The nanobody in this study covered a mostly helical surface of its target, an HPt domain-containing protein from Eubacteriales. All structures and outcomes were computed, and none was checked by experiment.

Target sequence: MTLMFSDRGYGMTIEMLAELGANVEEGVKRCAGNEAFYLKMISKALEAERYNSLSEKIREKDMDKAFEEAHALKGILANLSLEPILKPVNEMTEFLRSRTDMDYTDLINEMRENRDVFVRAMGREER

Starting nanobody: DVQLVESGGGLVQPGGSLRLSCAASESKPSKFFMAWYRQGPGEQRELVAVIVSKDDSLYADSVKGRFTISRDNAKNMVYLLMSNLRPEDTAVYYCNRVVGGPWGQGTQVTVSS

Folding the sequences together gives this model.
Amino acid sequence: MTLMFSDRGYGMTIEMLAELGANVEEGVKRCAGNEAFYLKMISKALEAERYNSLSEKIREKDMDKAFEEAHALKGILANLSLEPILKPVNEMTEFLRSRTDMDYTDLINEMRENRDVFVRAMGREER
Amino acid sequence: DVQLVESGGGLVQPGGSLRLSCAASESKPSKFFMAWYRQGPGEQRELVAVIVSKDDSLYADSVKGRFTISRDNAKNMVYLLMSNLRPEDTAVYYCNRVVGGPWGQGTQVTVSS
């Protein structure tokens, strides 16, 4: 079992993302095959402000802004193939597209919990 | 809904420069990872450069050091400054969000001696 890459973090981090359910083959492909770029994009996609802002817009019932933010977040997650986070965000986006007035708490919790799993695996501080 | 209009292409000699512009008609491009793609003759569309929500940017190896992506959030514009152009940079260039919406018409860049 010999890896082409050095024993530095890229290979280990990519493998861990895959174990957590990210489709890293597709995500890296969308990043022109650049693993370092993919990992940097993952780090940006996990920044807490994106998730905090969406949660706040939903709580405020600012449905236009909530849809805008969910749609943007869905786009980022889909391009990076962060499937476990994408799943609740995609569901949320569809309800927000029609401005459905419902209790989003379970979807928000699923989104944030699944994001937190990736954050812990990447060794990132909460931001 | 979302309309992205590319401009600034043209015919240029090898070694020359061009600046491409991407105008969003309805926009908060600052909320998205914005990118330039290109499609050469008979090729698949490929990612060229990405700008994230700040001044962080990344480039395909084939253009690193020659191309610069930038953004003017006040004008909702994204730019691609291309320097030291080579014949292999000949392509239609497209601006888009990193995870699609409809593609625009693109802007043709032709590098020929």

Numbering is sequential along each chain, not by an antibody scheme. Each step was compared with the parent sequence, the best design up to that point.

## Step 1: four loop positions

The binder received phenylalanine in place of Val52, aspartate in place of Ser53 and valine in place of Leu58 in CDR2, plus glycine in place of Val99 in CDR3. The starting design had no reliable pose to define the old contacts. What followed for predicted binding was a large enhancement, and this variant became the parent sequence.

Phe52 rested against the target's Met41 and Lys44, and Val58 against its Phe37 and Lys40. Asp53 formed a salt bridge with target Arg50, while Gly99 grazed target Arg30 and Asn79. Nonpolar packing and charge pairing plausibly both helped, but no single edit could be credited.

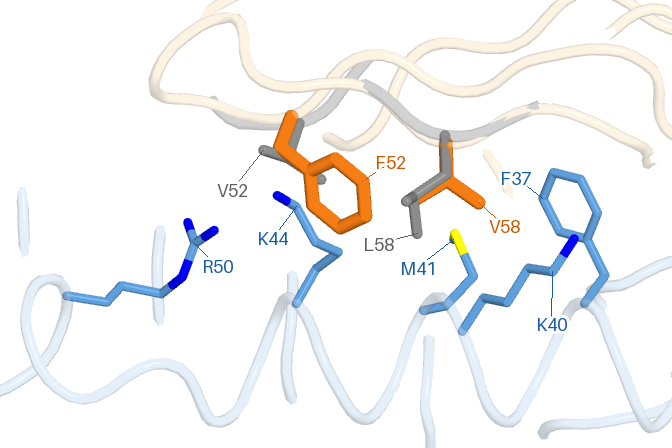
Val58 and Phe52 near target Phe37, Lys40, Met41 and Lys44, with the old binder overlaid on the new pose (old side chains gray, new orange, target blue). Here and below, any dashes link polar atoms that lie close in one sampled model; the text goes by what most predictions agree on, which may be fewer bonds.

## Step 2: position 53

Phenylalanine in place of Asp53 removed the acid paired with target Arg50. The variant seemed, in the model, to bind less strongly than the parent sequence. The ring lay against the target's Arg50, Ala72 and Ile76, but its bulk probably suited this partly charged spot poorly.

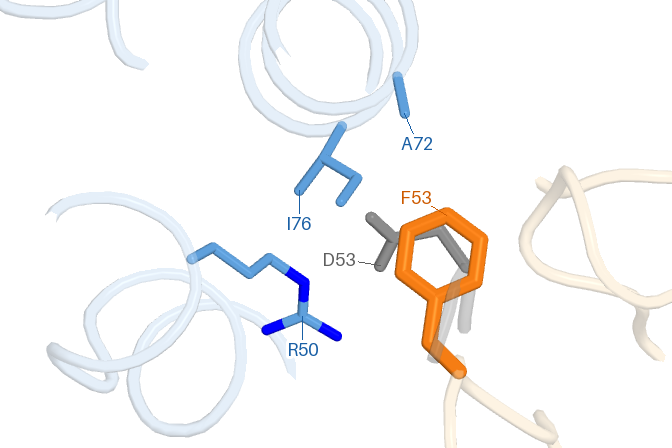
Phenylalanine in place of Asp53, with target Arg50, Ala72 and Ile76.

## Step 3: positions 32, 52, 59 and 99

This step put proline in place of Phe32, isoleucine in place of Phe52, proline in place of Tyr59 and arginine in place of Gly99. On the target, Phe52 had contacted Met41 and Lys44, while the others had only brushed Asn79 (Phe32), Phe37 and Lys40 (Tyr59), and Arg30 and Asn79 (Gly99). Together the edits greatly weakened predicted binding.

No dependable pose remained. The prolines may have distorted the backbone, though losing the Phe52 ring could also have contributed.

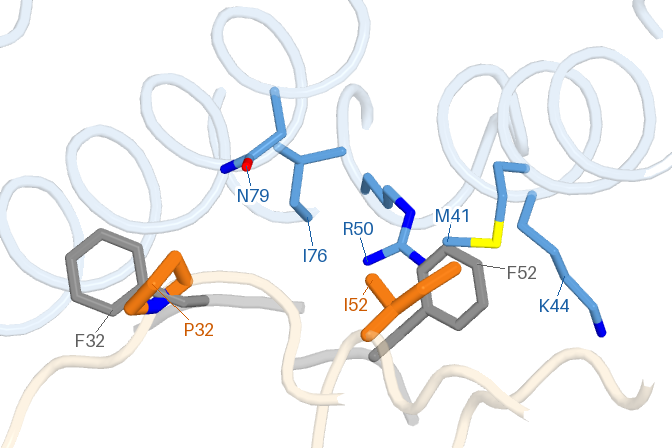
Isoleucine in place of Phe52 and proline in place of Phe32, with target Met41, Lys44 and Asn79.

## Step 4: positions 33, 52, 59 and 98

The edits were leucine in place of Phe33, serine in place of Phe52, arginine in place of Tyr59 and tyrosine in place of Val98. Phe33, Phe52 and Val98 had all touched target Met41, Phe33 also reaching Ile76 and Phe52 Lys44; Tyr59 had skimmed target Phe37 and Lys40. Predicted affinity stood far below that of the parent sequence.

The model could not place this variant reliably. Changing three neighbours of target Met41 at once may have dismantled the nonpolar core.

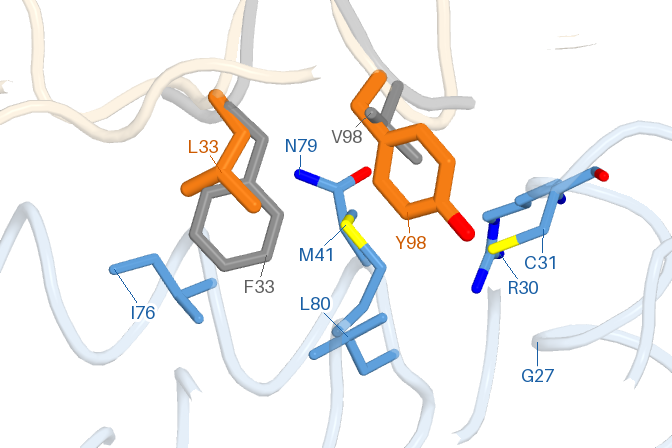
Tyrosine in place of Val98 and leucine in place of Phe33, overlaid on the earlier pose near target Arg30, Met41 and Ile76.

## Step 5: position 56

Glutamate in place of Asp56 lengthened a CDR2 acid that paired with target Lys44 and sat near the like-charged target Glu47. Modelled binding went down. Both interactions persisted, so the contacts did not explain the loss.

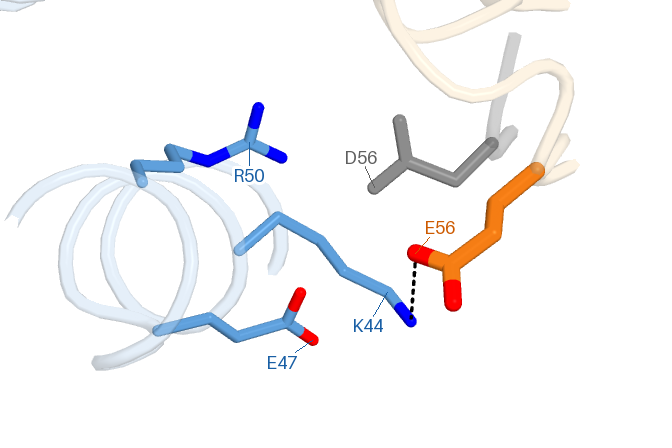
Glutamate in place of Asp56, with target Lys44, Glu47 and Arg50.

## Step 6: four CDR2 positions

The binder took tyrosine in place of both Phe52 and Asp53, leucine in place of Lys54 and threonine in place of Ser57. Phe52 had lain against target Met41 and Lys44, and Asp53 had paired with target Arg50; the other two had no stable partner. The predicted result was impaired binding.

Tyr52 kept the packing, and Tyr53 hydrogen-bonded to the target's Arg50 and Glu68 while contacting its Ala72. Leu54 stayed free, and Thr57 grazed target Lys44. The salt bridges from binder positions 53 and 56 both disappeared, possibly outweighing the new bonds.

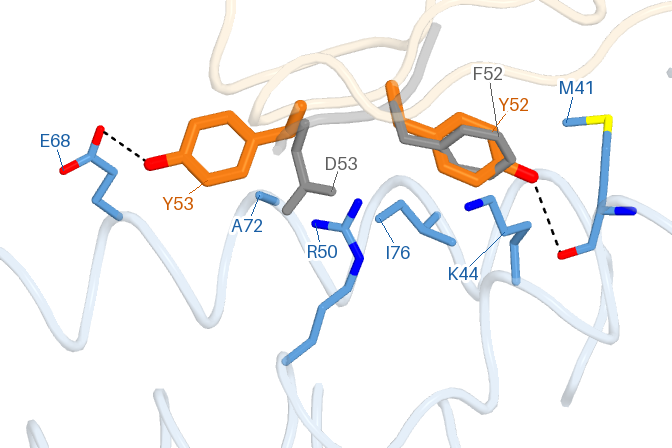
Tyrosine in place of Phe52 and Asp53, with target Met41, Lys44, Arg50 and Glu68.

## Step 7: position 33

Tyrosine in place of Phe33 added a hydroxyl to a CDR1 ring seated on target Met41 and Ile76. This variant appeared to bind less strongly than the parent sequence in the prediction. Tyr33 hydrogen-bonded to the backbone of target Ala72 and kept Ile76 but left Met41, suggesting that the polar bond could not replace nonpolar packing.

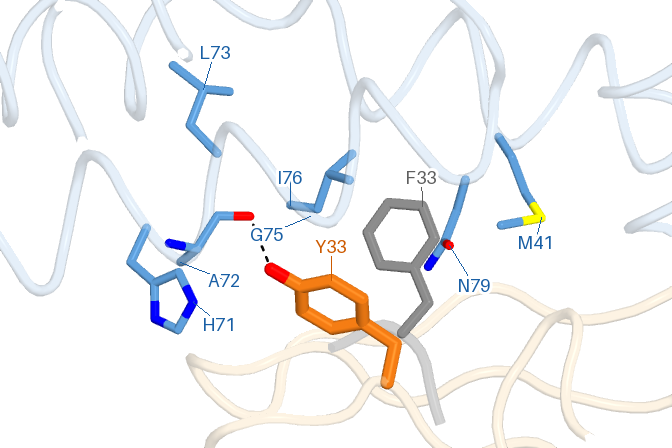
Tyrosine in place of Phe33, with target Met41, Ala72 and Ile76.

## Step 8: position 52

Asparagine in place of Phe52 removed the ring lying on target Met41 and Lys44. The edit weakened predicted binding sharply. No credible pose was found, implying that a small amide could not supply the packing that helped anchor the binder.

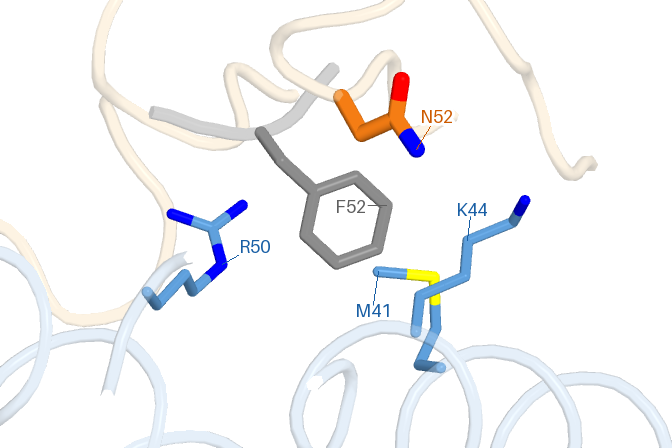
Asparagine in place of Phe52, with target Met41, Lys44 and Arg50.

## Step 9: position 50

Leucine in place of Val50 enlarged a CDR2 side chain that touched target Phe37 and Met41. Computed affinity fell below that of the parent sequence. Leu50 retained only Met41, although binder Phe52 gained target Lys40. The compact valine probably fitted this space better.

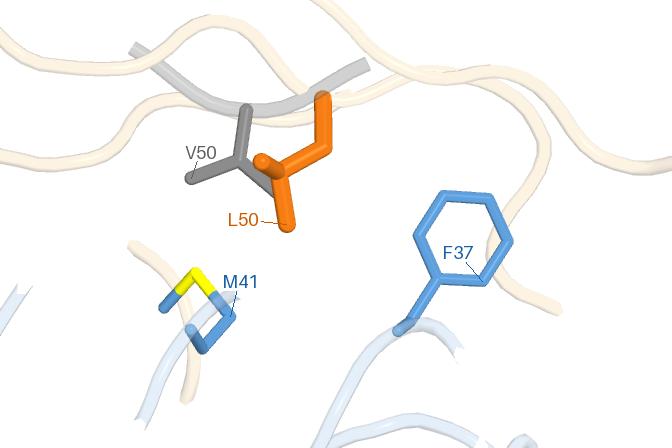
Leucine in place of Val50, with target Phe37 and Met41.

## Step 10: position 99

Tryptophan in place of Gly99 put a large ring where the binder had scarcely reached target Arg30 and Asn79. Predicted binding went down. Trp99 pressed against both, while target Met41 lost binder Val98 and gained binder Val58. The bulk may have displaced CDR3.

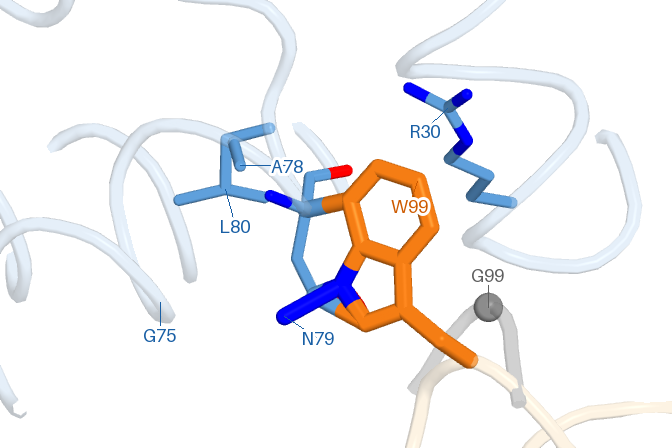
Tryptophan in place of Gly99, with target Arg30 and Asn79.

## Step 11: position 53

Glycine in place of Asp53 deleted the side chain paired with target Arg50. There was no net effect on predicted binding. Gly53 had no lasting contact, binder Asp56 lost its bridge to target Lys44, and target Met41 exchanged binder Val98 for Val58. These salt bridges apparently added little overall, perhaps because water competes for exposed charges.

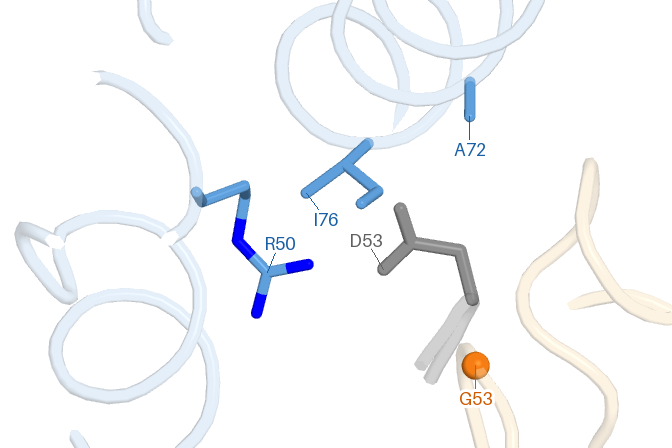
Glycine in place of Asp53, with target Arg50, Ala72 and Ile76.

## Step 12: position 53

Glutamine in place of Asp53 offered a neutral amide where the acid had met target Arg50. The variant was predicted to bind about as strongly as the parent sequence. Gln53 only brushed target Ala72. The penalty in step 2 therefore more likely came from the ring than from the missing charge.

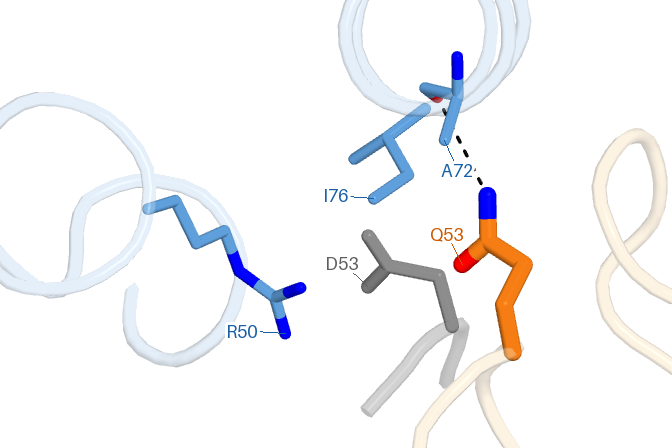
Glutamine in place of Asp53, with target Arg50, Ala72 and Ile76.

## Step 13: position 52

Aspartate in place of Phe52 introduced an acid where the ring had covered target Met41 and Lys44. The edit weakened modelled binding. Asp52 formed a salt bridge with Lys44 but lost Met41, which also exchanged binder Val98 for Val58. The charge pair may explain why aspartate cost less than asparagine.

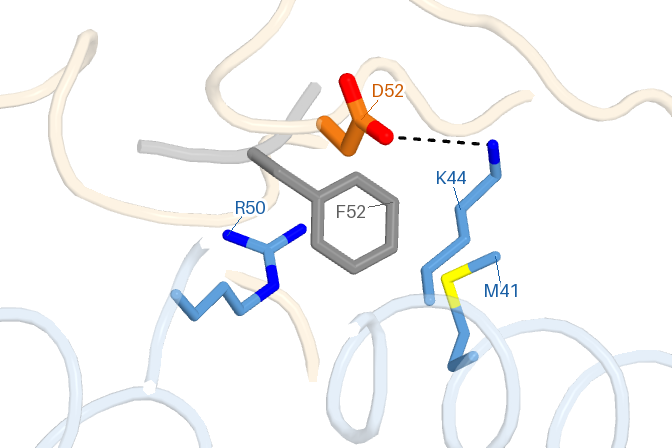
Aspartate in place of Phe52, with target Met41, Lys44 and Arg50.

## Step 14: position 99

Threonine in place of Gly99 added a small side chain at a point of faint contact with target Arg30 and Asn79. Predicted affinity stood level with that of the parent sequence. Thr99 just reached Asn79, consistent with an edge position that tolerated small residues.

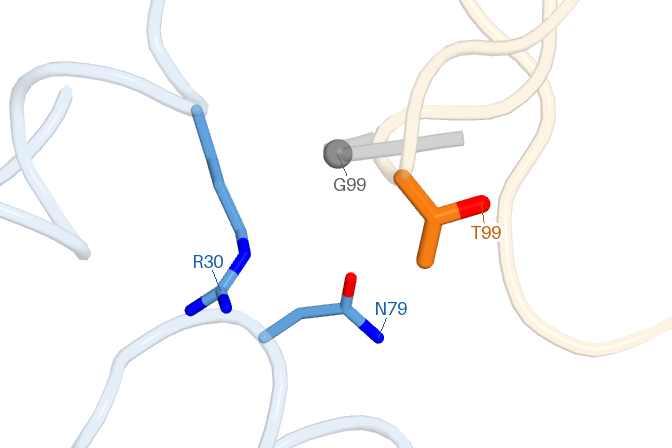
Threonine in place of Gly99, with target Arg30 and Asn79.

## Step 15: position 52

Histidine in place of Phe52 set a smaller, polar ring at the contact with target Met41 and Lys44. Computed binding dropped. His52 left both and merely grazed target Arg50 and Ile76, while binder Val98 lost target Met41. Aromaticity alone seemed insufficient without a broad nonpolar face.

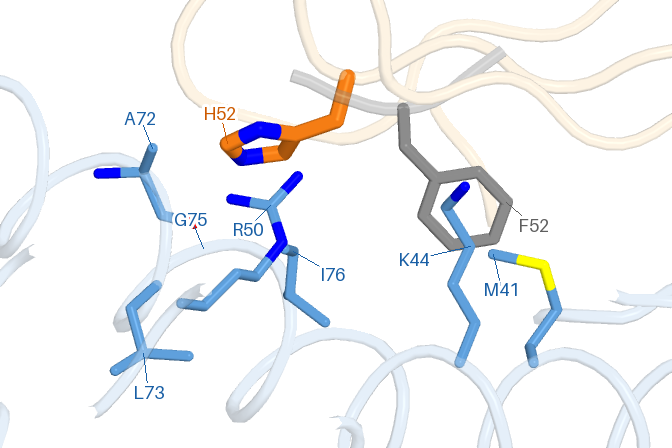
Histidine in place of Phe52, with target Met41, Lys44, Arg50 and Ile76.

## Step 16: position 54

Arginine in place of Lys54 kept the charge of a residue with no persistent target contact. What followed was enhanced predicted binding, and the variant became the parent sequence.

Arg54 formed a salt bridge with target Glu69 and a hydrogen bond with target Ser53, despite the nearby positive charge of target Arg50. Binder Phe33 gained target Asn79 and binder Phe52 gained target Ile76, while binder Val98 loosened from target Met41. The broad guanidinium group probably engaged several partners more readily than lysine's amine.

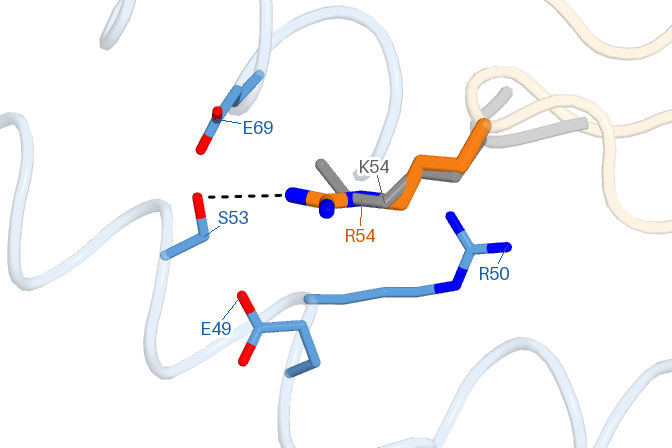
Arginine in place of Lys54, with target Glu49, Arg50, Ser53 and Glu69.

## Step 17: positions 33, 54, 59 and 98

This step put serine in place of Phe33, histidine in place of Arg54, arginine in place of Tyr59 and threonine in place of Val98. On the target, Phe33 had covered Met41, Ile76 and Asn79, Arg54 had bonded to Ser53 and Glu69, Tyr59 had made a backbone hydrogen bond with Lys40, and Val98 had skimmed Arg30, Met41 and Asn79. The variant was predicted to bind far less strongly than the parent sequence.

Ser33 only grazed target Ile76, His54 had no stable partner, Arg59 brushed target Phe37 and Lys40, and Thr98 lay against target Asn79. Lost packing and lost polar bonds probably both contributed.

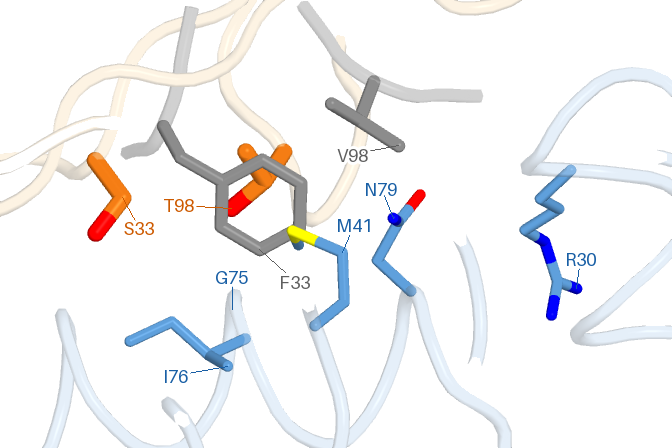
Serine in place of Phe33 and threonine in place of Val98, with target Met41, Ile76 and Asn79.

## Step 18: position 33

Methionine in place of Phe33 exchanged the ring on target Met41, Ile76 and Asn79 for a flexible nonpolar chain. The edit greatly strengthened predicted binding and was kept. Met33 touched the same three residues, and binder Arg54 gained a salt bridge to target Glu49. Methionine may have moulded to the surface better, letting the neighbouring loop settle.

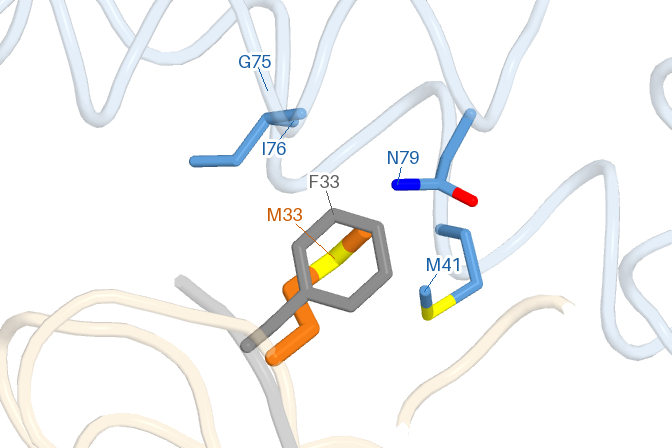
Methionine in place of Phe33, with target Met41, Ile76 and Asn79.

## The final design and the target's preferences

The best design overall combined the edits of steps 1, 16 and 18. It had a confidently modelled interface and far stronger predicted binding than the start.

Final sequence: DVQLVESGGGLVQPGGSLRLSCAASESKPSKFMMAWYRQGPGEQRELVAVIFDRDDSVYADSVKGRFTISRDNAKNMVYLLMSNLRPEDTAVYYCNRVGGGPWGQGTQVTVSS

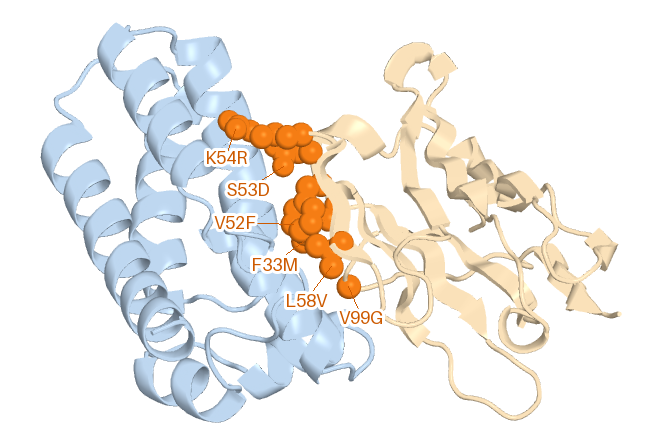
The final complex, with the target pale blue, the binder pale orange and side chains differing from the start as orange spheres.

The predictions favored nonpolar cover over the target's Phe37, Met41 and Ile76: flexible methionine at binder position 33, phenylalanine at 52 and compact valine at 50. Binder Val58 and framework Leu47 and Ala60 extended that packing, though none was varied alone.

Around this core, they favored arginine at binder position 54, facing target Glu49, Ser53 and Glu69, and aspartate over glutamate at 56, beside target Lys44 and Arg50. Binder Tyr59 and Asp61 bonded to target Lys40. Position 53 accepted aspartate, glycine or glutamine, and 99 accepted glycine or threonine. The predictions disfavored large rings at 53 or 99, leucine at 50, and polar replacements at 33 or 52, even when these made a new hydrogen bond or salt bridge.